Changing an antibody Fv against Sporosarcina hydroxyacylglutathione hydrolase

Target, hydroxyacylglutathione hydrolase from Sporosarcina: MENNLFCGDALFSAGCGRVFTVDYKAQYETLQKFKRLDDAITVYPGHEYTETNLRFAYDMHPENEKISKSLEEVQELRAKGQPTLPTTIGREKEINLFLQVETLEDFIELRNARDAL

Starting Fv, numbered sequentially along each chain: VH: EVQLQESGPSLVKPSQTLSLTCSVTGDSITNNIWSWIRKFPGNKLEYMGYILDETTKVYHPSLKSRISITRDTSKNQYYLQLNSVTTEDTATYYCASLLKGVWGAGTTVTVSS VL: DIVLTQSPATLSVTPGDSVSLSCRASQSIRIYLHWYQQKSHESPRLLIKYARVLASGIPSRFSGSGSGTDFTLSINSVETEDFGMYFCQQSGNHHTTFGGGTKLEIK

Backbone model:
């Protein structure tokens, strides 16, 4: 499965898992490693939280057309009862705010904002 | 319930080092961000810096040359050291977890000869 | 540093009035704006986090709104225990800053 990533709760489409048993630093470093993977790699998250994560991303960056377009597409899929996964590393770099943070401090703040909303 | 309590001197002479302790109960200080904030006379709040762990600390640039924040996980405490104090450092000092929205009661420190 | 400008500096009201307090950021902080209440001789009390989320144990007469640079704390029907100082705090930059405060006082 060299072109596929099975990532459990480490990465969701447009999001990442809550910090339950893994510290912030470890989760941040794992996501930085995913960010360095080939854009074409297919990502299979452990859960489908895509619409909720994209609503949060839209709230944070309503000016981002890739996020707003992706949210519309996902809303249509979910209205028809269709899956939103898998995704790709390349797509997640465009819509997933947790892959876009450049410091541990920004990651922690983003994670806590998502948990609160 | 997480609780924080500051302790240390209420009076420090100019040019000395101010040392404060924050005791945390109800949670471990590991895997969280712990901050020091001070309130000047006149109600101005200043963020001083934080500690996450021994390698991850951030200080306000105006204090960077004088401040040190450290922790002792076995005592569940973290510490503020502020070197070379002047009367302008007179303030109420708070320890806090801003992520949790929890503050200590505050300790008033006067810098005076 | 991101400057937070609170207005008005003082707001004199009668219990039962509804009020709005303003906080303006010198650059966008998206939703990373938090509101605190501080009464004399007390530590700050978190009211609102992330612009609009009511903190645990805070009465529903408090609400927050805004994003980007302009934020509002609203108190619907002020009660006598609400008088005191109100501060905004931003976390959208790793050098956290606070507003200068608004004093809510009895008319």
């Amino acid at each position: 499965m060299e072109n596929n990533l099975f990532c459990g709760d480490a990465l969701f489409s447009a999001g990442c898992g809550r910090v339950f048993t893994v510290d912030y630093k470890a989760q941040y470093e794992t996501l930085q490693k995913f960010k360095r993977l080939d854009d074409a790699i297919t990502v299979y998250p452990g859960h489908e939280y895509t619409e909720t994560n994209l609503r949060f991303a839209y709230d944070m960056h309503p000016e981002n057309e890739k996020i707003s377009k992706s949210l519309e597409e996902v809303q249509e899929l979910r209205a028809k009862g269709q899956p939103t996964l898998p995704t790709t590393i390349g797509r997640e770099k465009e819509i997933n705010l947790f892959l876009q943070v450049e410091t541990l401090e920004d990651f922690i703040e983003l994670r806590n904002a998502r948990d609160a909303l | 319930e997480v609780q924080l309590q500051e302790s240390g001197p209420s009076l420090v002479k100019p040019s000395q080092t101010l040392s404060l302790t924050c005791s945390v109960t109800g949670d471990s200080i590991t895997n969280n961000i712990w901050s020091w904030i001070r309130k000047f006379p006149g109600n101005k709040l200043e963020y001083m810096g934080y500690i996450l762990d021994e390698t991850t600390k951030v200080y306000h640039p105006s204090l960077k040359s004088r401040i040190s924040i450290t922790r002792d996980t076995s005592k569940n405490q973290y510490y503020l050291q502020l070197n070379s104090v002047t009367t302008e450092d007179t303030a109420t000092y708070y320890c806090a977890s801003l992520l949790k929205g929890v503050w200590g009661a505050g300790t008033t420190v006067t810098v005076s000869s | 540093d991101i400057v937070l400008t609170q207005s008005p500096a003082t707001l004199s009201v009668t219990p039962g009035d509804s009020v709005s307090l303003s906080c303006r950021a010198s650059q966008s902080i998206r939703i990373y704006l938090h509101w605190y209440q501080q009464k004399s001789h007390e530590s700050p009390r978190l009211l609102i986090k992330y612009a609009r989320v009511l903190a645990s144990g805070i009465p529903s007469r408090f609400s927050g709104s805004g994003s980007g640079t302009d934020f509002t704390l609203s108190i619907n029907s002020v009660e006598t225990e609400d008088f005191g100082m109100y501060f905004c705090q931003q976390s959208g930059n790793h050098h956290t800053t606070f507003g200068g405060g608004t004093k809510l006082e009895i008319k």

All structures and binding outcomes here are computed predictions, not measurements.

Step 1. In the starting design, the first template, VL Y32 rests against target M60, E109 and A113, and VL V53 against target L117. Is VL Y32R/V53F worth synthesizing for tighter binding?

Result: No, it is predicted to bind far worse. No reliable pose emerges, so the loss of the tyrosine's packing is only a possible cause.

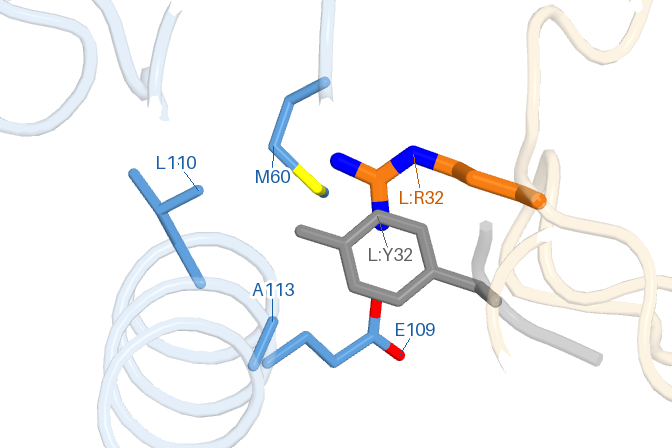
VL Y32R near target M60, E109 and A113, with the old side chain gray, the new one orange and target residues blue. In every panel, a dashed line is a polar contact in that particular model; a bond that most other predictions lack is treated as absent in the text.

Step 2. VL Y32L/R52F replaces the same tyrosine and an arginine salt-bridged to target D59. Does it leave binding intact?

Result: No, predicted binding is impaired, and the pose is uncertain. Leucine may cover less surface than the ring, and phenylalanine cannot pair with a carboxylate.

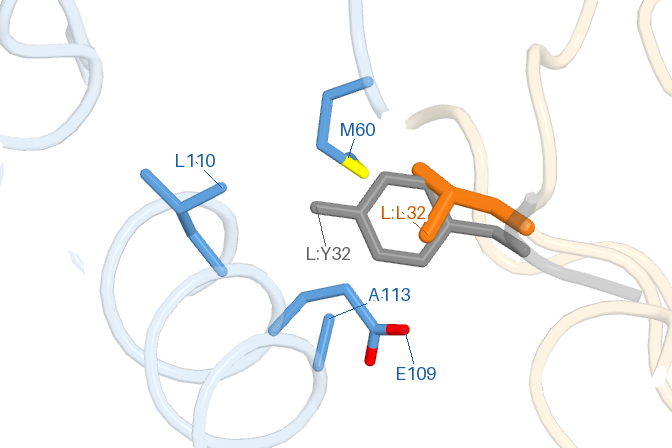
VL Y32L near target M60, E109 and A113.

Step 3. VH I33 touches target I108, VH V58 grazes target E105, and VH L99 meets target N112. Does VH I33R/V58F/L99F enhance binding?

Result: No, modelled binding falls sharply, with no dependable pose. A charge beside hydrophobic target I108 may be costly, as may the larger rings.

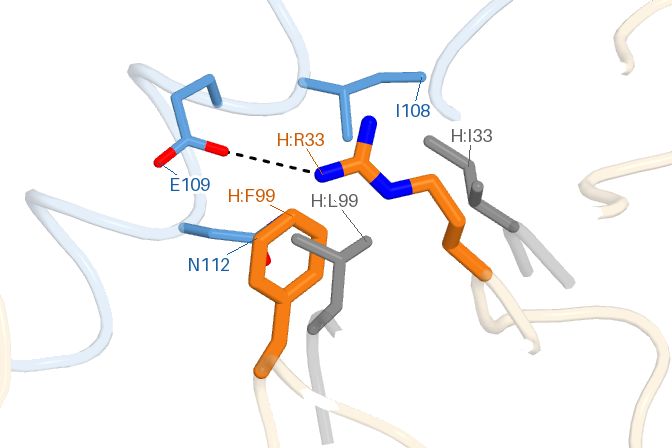
VH I33R/L99F with target I108, E109 and N112.

Step 4. VH N31 lies against target D23, while VH T56 brushes target K25 and L104. Is VH N31L/T56S an improvement or a regression?

Result: A large predicted regression. The new contacts are unclear, but leucine plausibly suits an acidic neighbour less well than asparagine does.

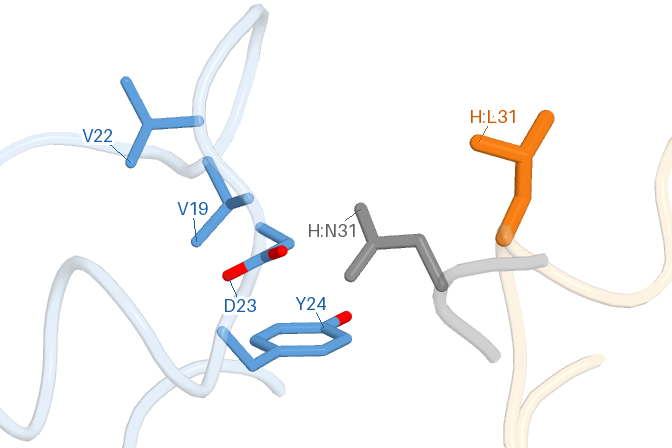
VH N31L, overlaid on the template's pose, near target D23 and Y24.

Step 5. VH Y50, VL R30 and VL Y50 hydrogen-bond to target E105, H61 and E109, respectively. VL Y50 also covers target N112, A113 and A116. Is VH Y50R with VL R30Q/Y50W worth making?

Result: No, much weaker binding is expected. The Fv cannot be placed reliably, perhaps because polar contacts are disturbed on both chains at once.

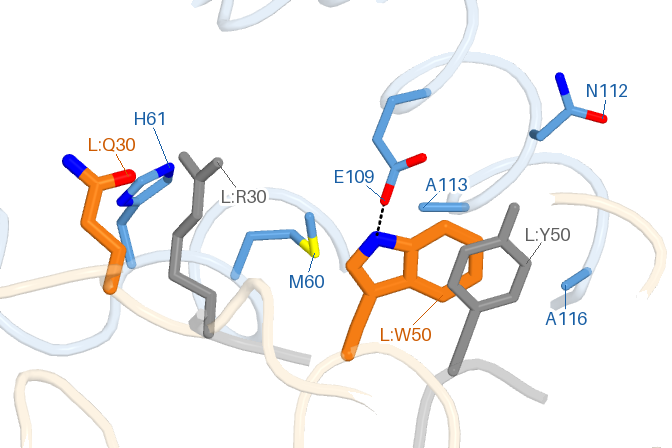
VL R30Q/Y50W with target M60, H61, E109 and N112.

Step 6. In CDR-H1, VH N32 has no stable target contact, and VH I33 leans on target I108. Does VH N32E/I33L leave binding intact?

Result: Yes, and predicted binding improves, so this becomes the template. VH L33 still meets target I108, and VH E32 finds no steady partner. Leucine may fit better, but the contacts do not explain the gain or show which change supplies it.

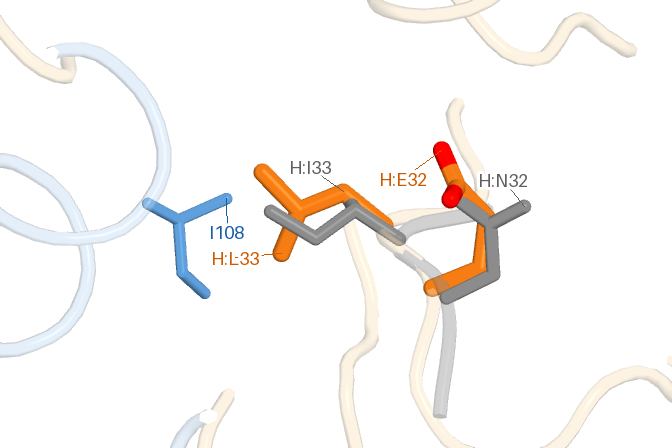
VH N32E/I33L with target I108.

Step 7. VH L33 contacts target I108, VH L52 skims target L104 and I108, and VH D53 forms a salt bridge with target K25. Does VH L33R/L52I/D53W enhance binding?

Result: No, computed binding is greatly reduced, and no trustworthy pose remains. Losing the salt bridge and putting a charge at a hydrophobic contact are both plausible causes.

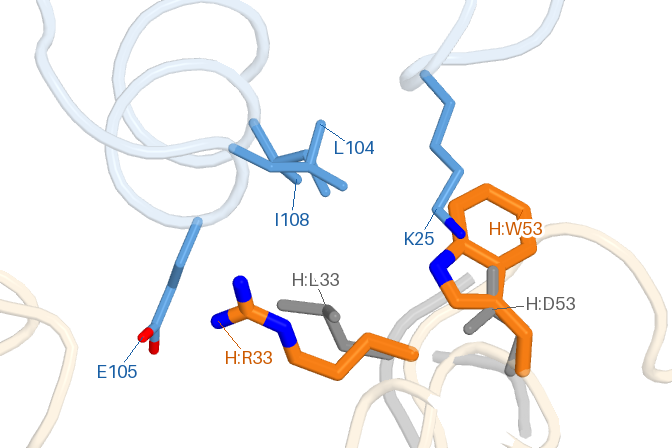
VH L33R/D53W, overlaid on the template's pose, with target K25, L104 and I108.

Step 8. VH Y50 hydrogen-bonds to target E105 and VL S91 to target E109, while VL Y50 lies along target N112, A113 and A116. Is VH Y50R with VL Y50R/S91R an improvement or a regression?

Result: A severe predicted regression, without a settled pose. Despite the nearby glutamates, flexible arginines may be poor substitutes for flat rings and a small serine.

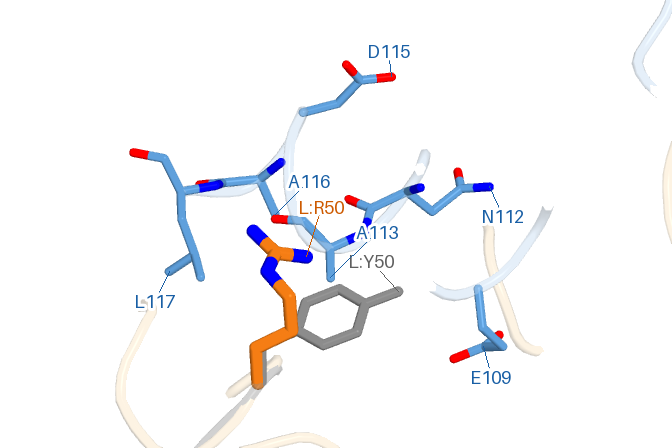
VL Y50R, overlaid on the template's pose, near target E109, N112, A113 and A116.

Step 9. VH Y50R with VL Y50L replaces the same tyrosines along the target helix but keeps VL S91. Is it worth synthesizing?

Result: No, it too is expected to bind far worse, and its placement is unresolved. The tyrosines probably matter, though their separate contributions are unknown.

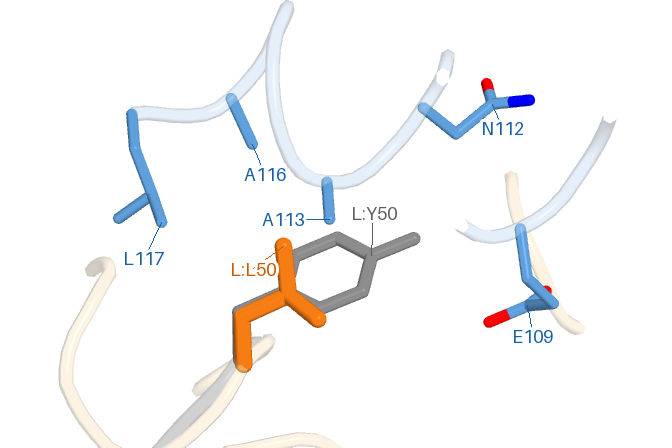
VL Y50L, overlaid on the template's pose, near target N112, A113 and A116.

Step 10. VH E32 has no steady partner, VH L52 only grazes target L104 and I108, and VL H94 touches target E105. Does VH E32Q/L52Y with VL H94P leave binding intact?

Result: Yes, predicted binding is essentially unchanged, and the template stays. VH Y52 nestles against target Y24, K25, L104 and I108, hydrogen-bonding to target D23 and the K25 backbone. VH Q32 and VL P94 make no lasting contact, VL R52 loses its bridge to target D59, and VL V53 leaves target L117, although VL Y50 gains packing against target E109. Gains and losses may cancel.

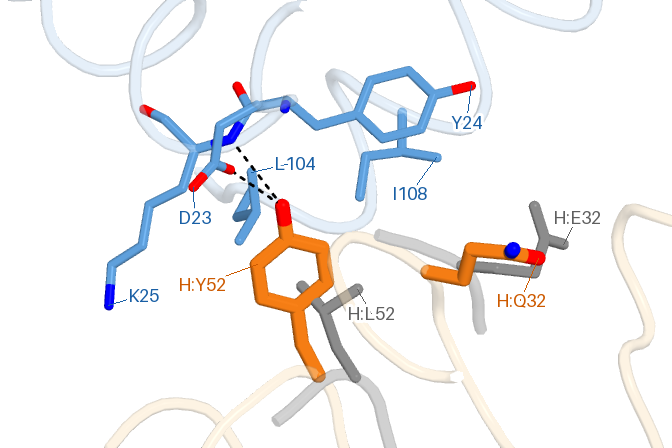
VH E32Q/L52Y with target D23, Y24, K25, L104 and I108.

Step 11. VH Y50 both presses against and hydrogen-bonds to target E105, and VL V53 touches target L117. Does VH Y50W with VL V53T enhance binding?

Result: No, it reduces modelled binding. VH W50 keeps the packing without the hydrogen bond, while VL T53 shifts to target A116 and bonds to its backbone. That bond apparently cannot make up for the lost contacts.

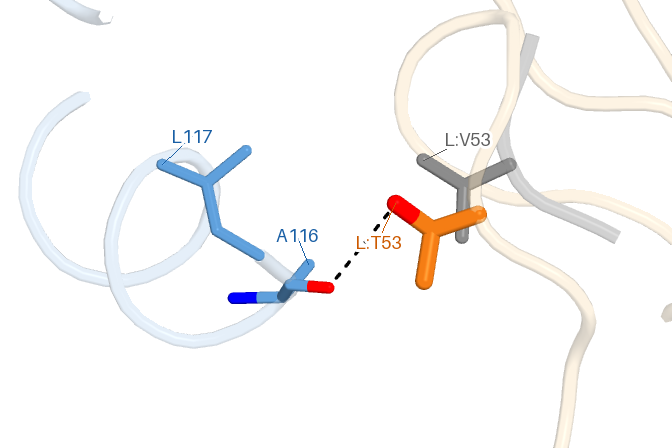
VL V53T with target A116 and L117.

Step 12. VH L99 and VL Y50 both meet target N112, the tyrosine also spanning target A113 and A116. Is VH L99P with VL Y50H an improvement or a regression?

Result: A large computed regression, with no credible pose. Proline may distort CDR-H3, and histidine offers the helix a smaller ring.

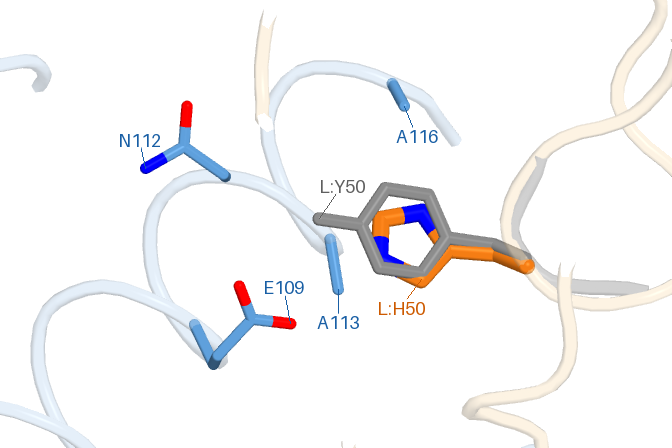
VL Y50H, overlaid on the template's pose, near target E109, N112, A113 and A116.

Step 13. VH T56 lightly touches target K25 and L104, and VL R30 lies against target H61 with a hydrogen bond. Is VH T56A with VL R30N worth making?

Result: No, weaker binding is predicted. VH A56 has no stable contact, and VL N30 instead touches target M60 and bonds to its backbone. Shorter reach at either position may explain the decline.

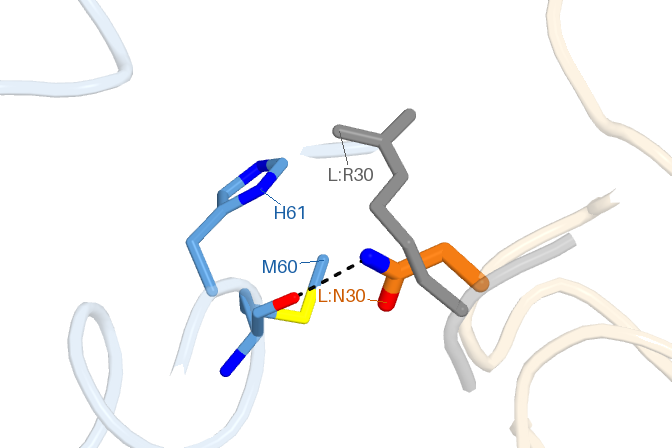
VL R30N with target M60 and H61.

Step 14. VH L33 sits against target I108, and VH T55 hydrogen-bonds to target K25. Does VH L33M/T55L leave binding intact?

Result: No, predicted binding is badly impaired. VH M33 meets target E105 instead, and VH L55 has no steady partner. Giving up both a hydrophobic match and a hydroxyl's hydrogen bond is the likely cost.

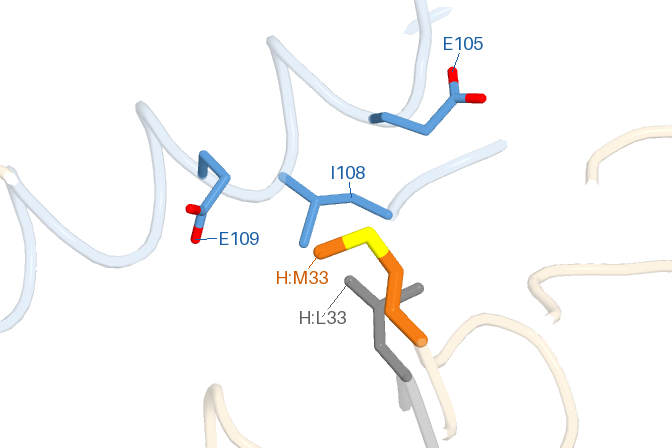
VH L33M with target E105, I108 and E109.

Step 15. VH L33 contacts target I108, VL Y32 target M60 and E109, and VL V53 target L117. Does VH L33V with VL Y32W/V53Y enhance binding?

Result: No, computed binding drops steeply, leaving the pose in doubt. Valine may be too short, or the larger aromatics may crowd the interface.

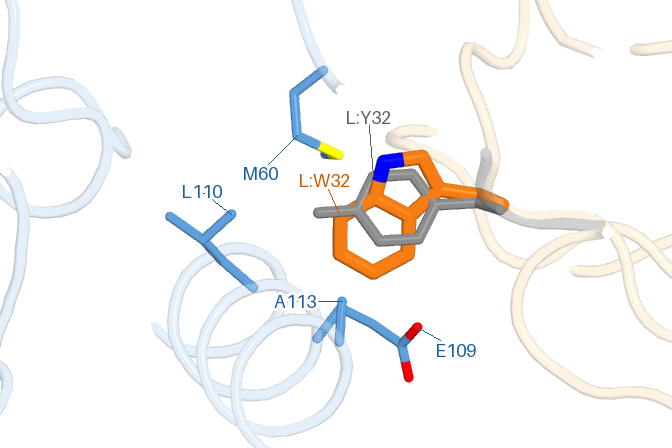
VL Y32W, overlaid on the template's pose, near target M60, E109 and A113.

Step 16. VH L52 brushes target L104 and I108, VL I31 touches target M60, and VL H94 meets target E105. Is VH L52Y with VL I31L/H94R an improvement or a regression?

Result: A predicted improvement, and the changes are kept. VH Y52 again fits against target Y24, K25, L104 and I108 and bonds to the K25 backbone. VL L31 reaches target D59 as well as M60, while VL R94 only skims target T103 and E105. VL Y50 and VL R52 gain contact with target L117, and VL R30 loses its hydrogen bond to target H61. The tyrosine may pay off here because the VL contacts lost in step 10 survive, but no variant isolates it.

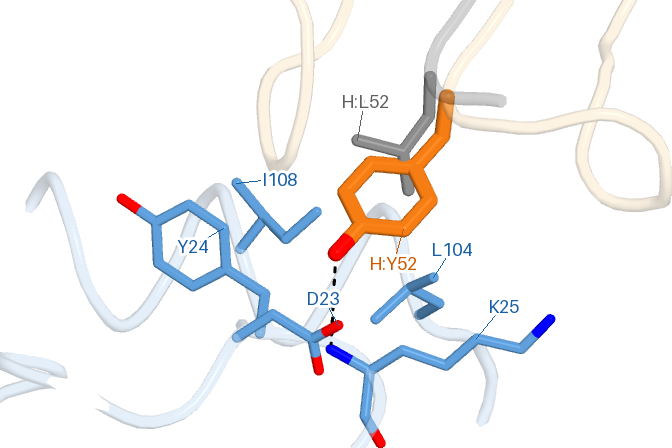
VH L52Y with target Y24, K25, L104 and I108.

The best design carries VH N32E/I33L/L52Y and VL I31L/H94R. Its interface is confidently modelled, and it is predicted to bind far better than the start.

Final sequence: VH: EVQLQESGPSLVKPSQTLSLTCSVTGDSITNELWSWIRKFPGNKLEYMGYIYDETTKVYHPSLKSRISITRDTSKNQYYLQLNSVTTEDTATYYCASLLKGVWGAGTTVTVSS VL: DIVLTQSPATLSVTPGDSVSLSCRASQSIRLYLHWYQQKSHESPRLLIKYARVLASGIPSRFSGSGSGTDFTLSINSVETEDFGMYFCQQSGNRHTTFGGGTKLEIK

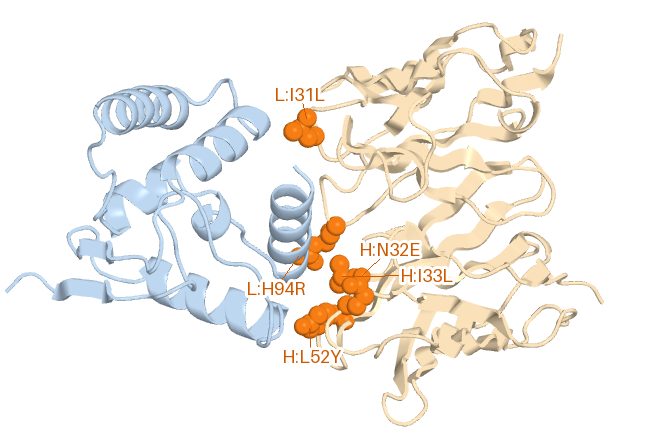
The whole final complex, with the target pale blue, the binder pale orange and side chains that differ from the start as orange spheres.

The predictions favor rings, hydroxyls and aliphatic side chains along the target helix from L104 to A116. Tyrosines at VH 50 and VL 50 and serine at VL 91 bond to target E105 and E109, while leucines at VH 33 and VH 99 cover target I108 and N112. Tyrosine at VH 52 spans from this helix to target Y24 and K25.

On one flank, target D23 and K25 appear to suit the polar VH N31, VH D53 and VH T55. On the other, target D59, M60 and H61 are met by a long VL R30, an aliphatic VL L31, an aromatic VL Y32 and a salt-bridging VL R52, with compact VL V53 against target L117.

The predictions disfavor variants that replace the original interface tyrosines, put arginine at VH 33, VH 50 or VL 91, or remove the partners of target K25 and D59. Every step combines changes, so these preferences at single positions remain inferences.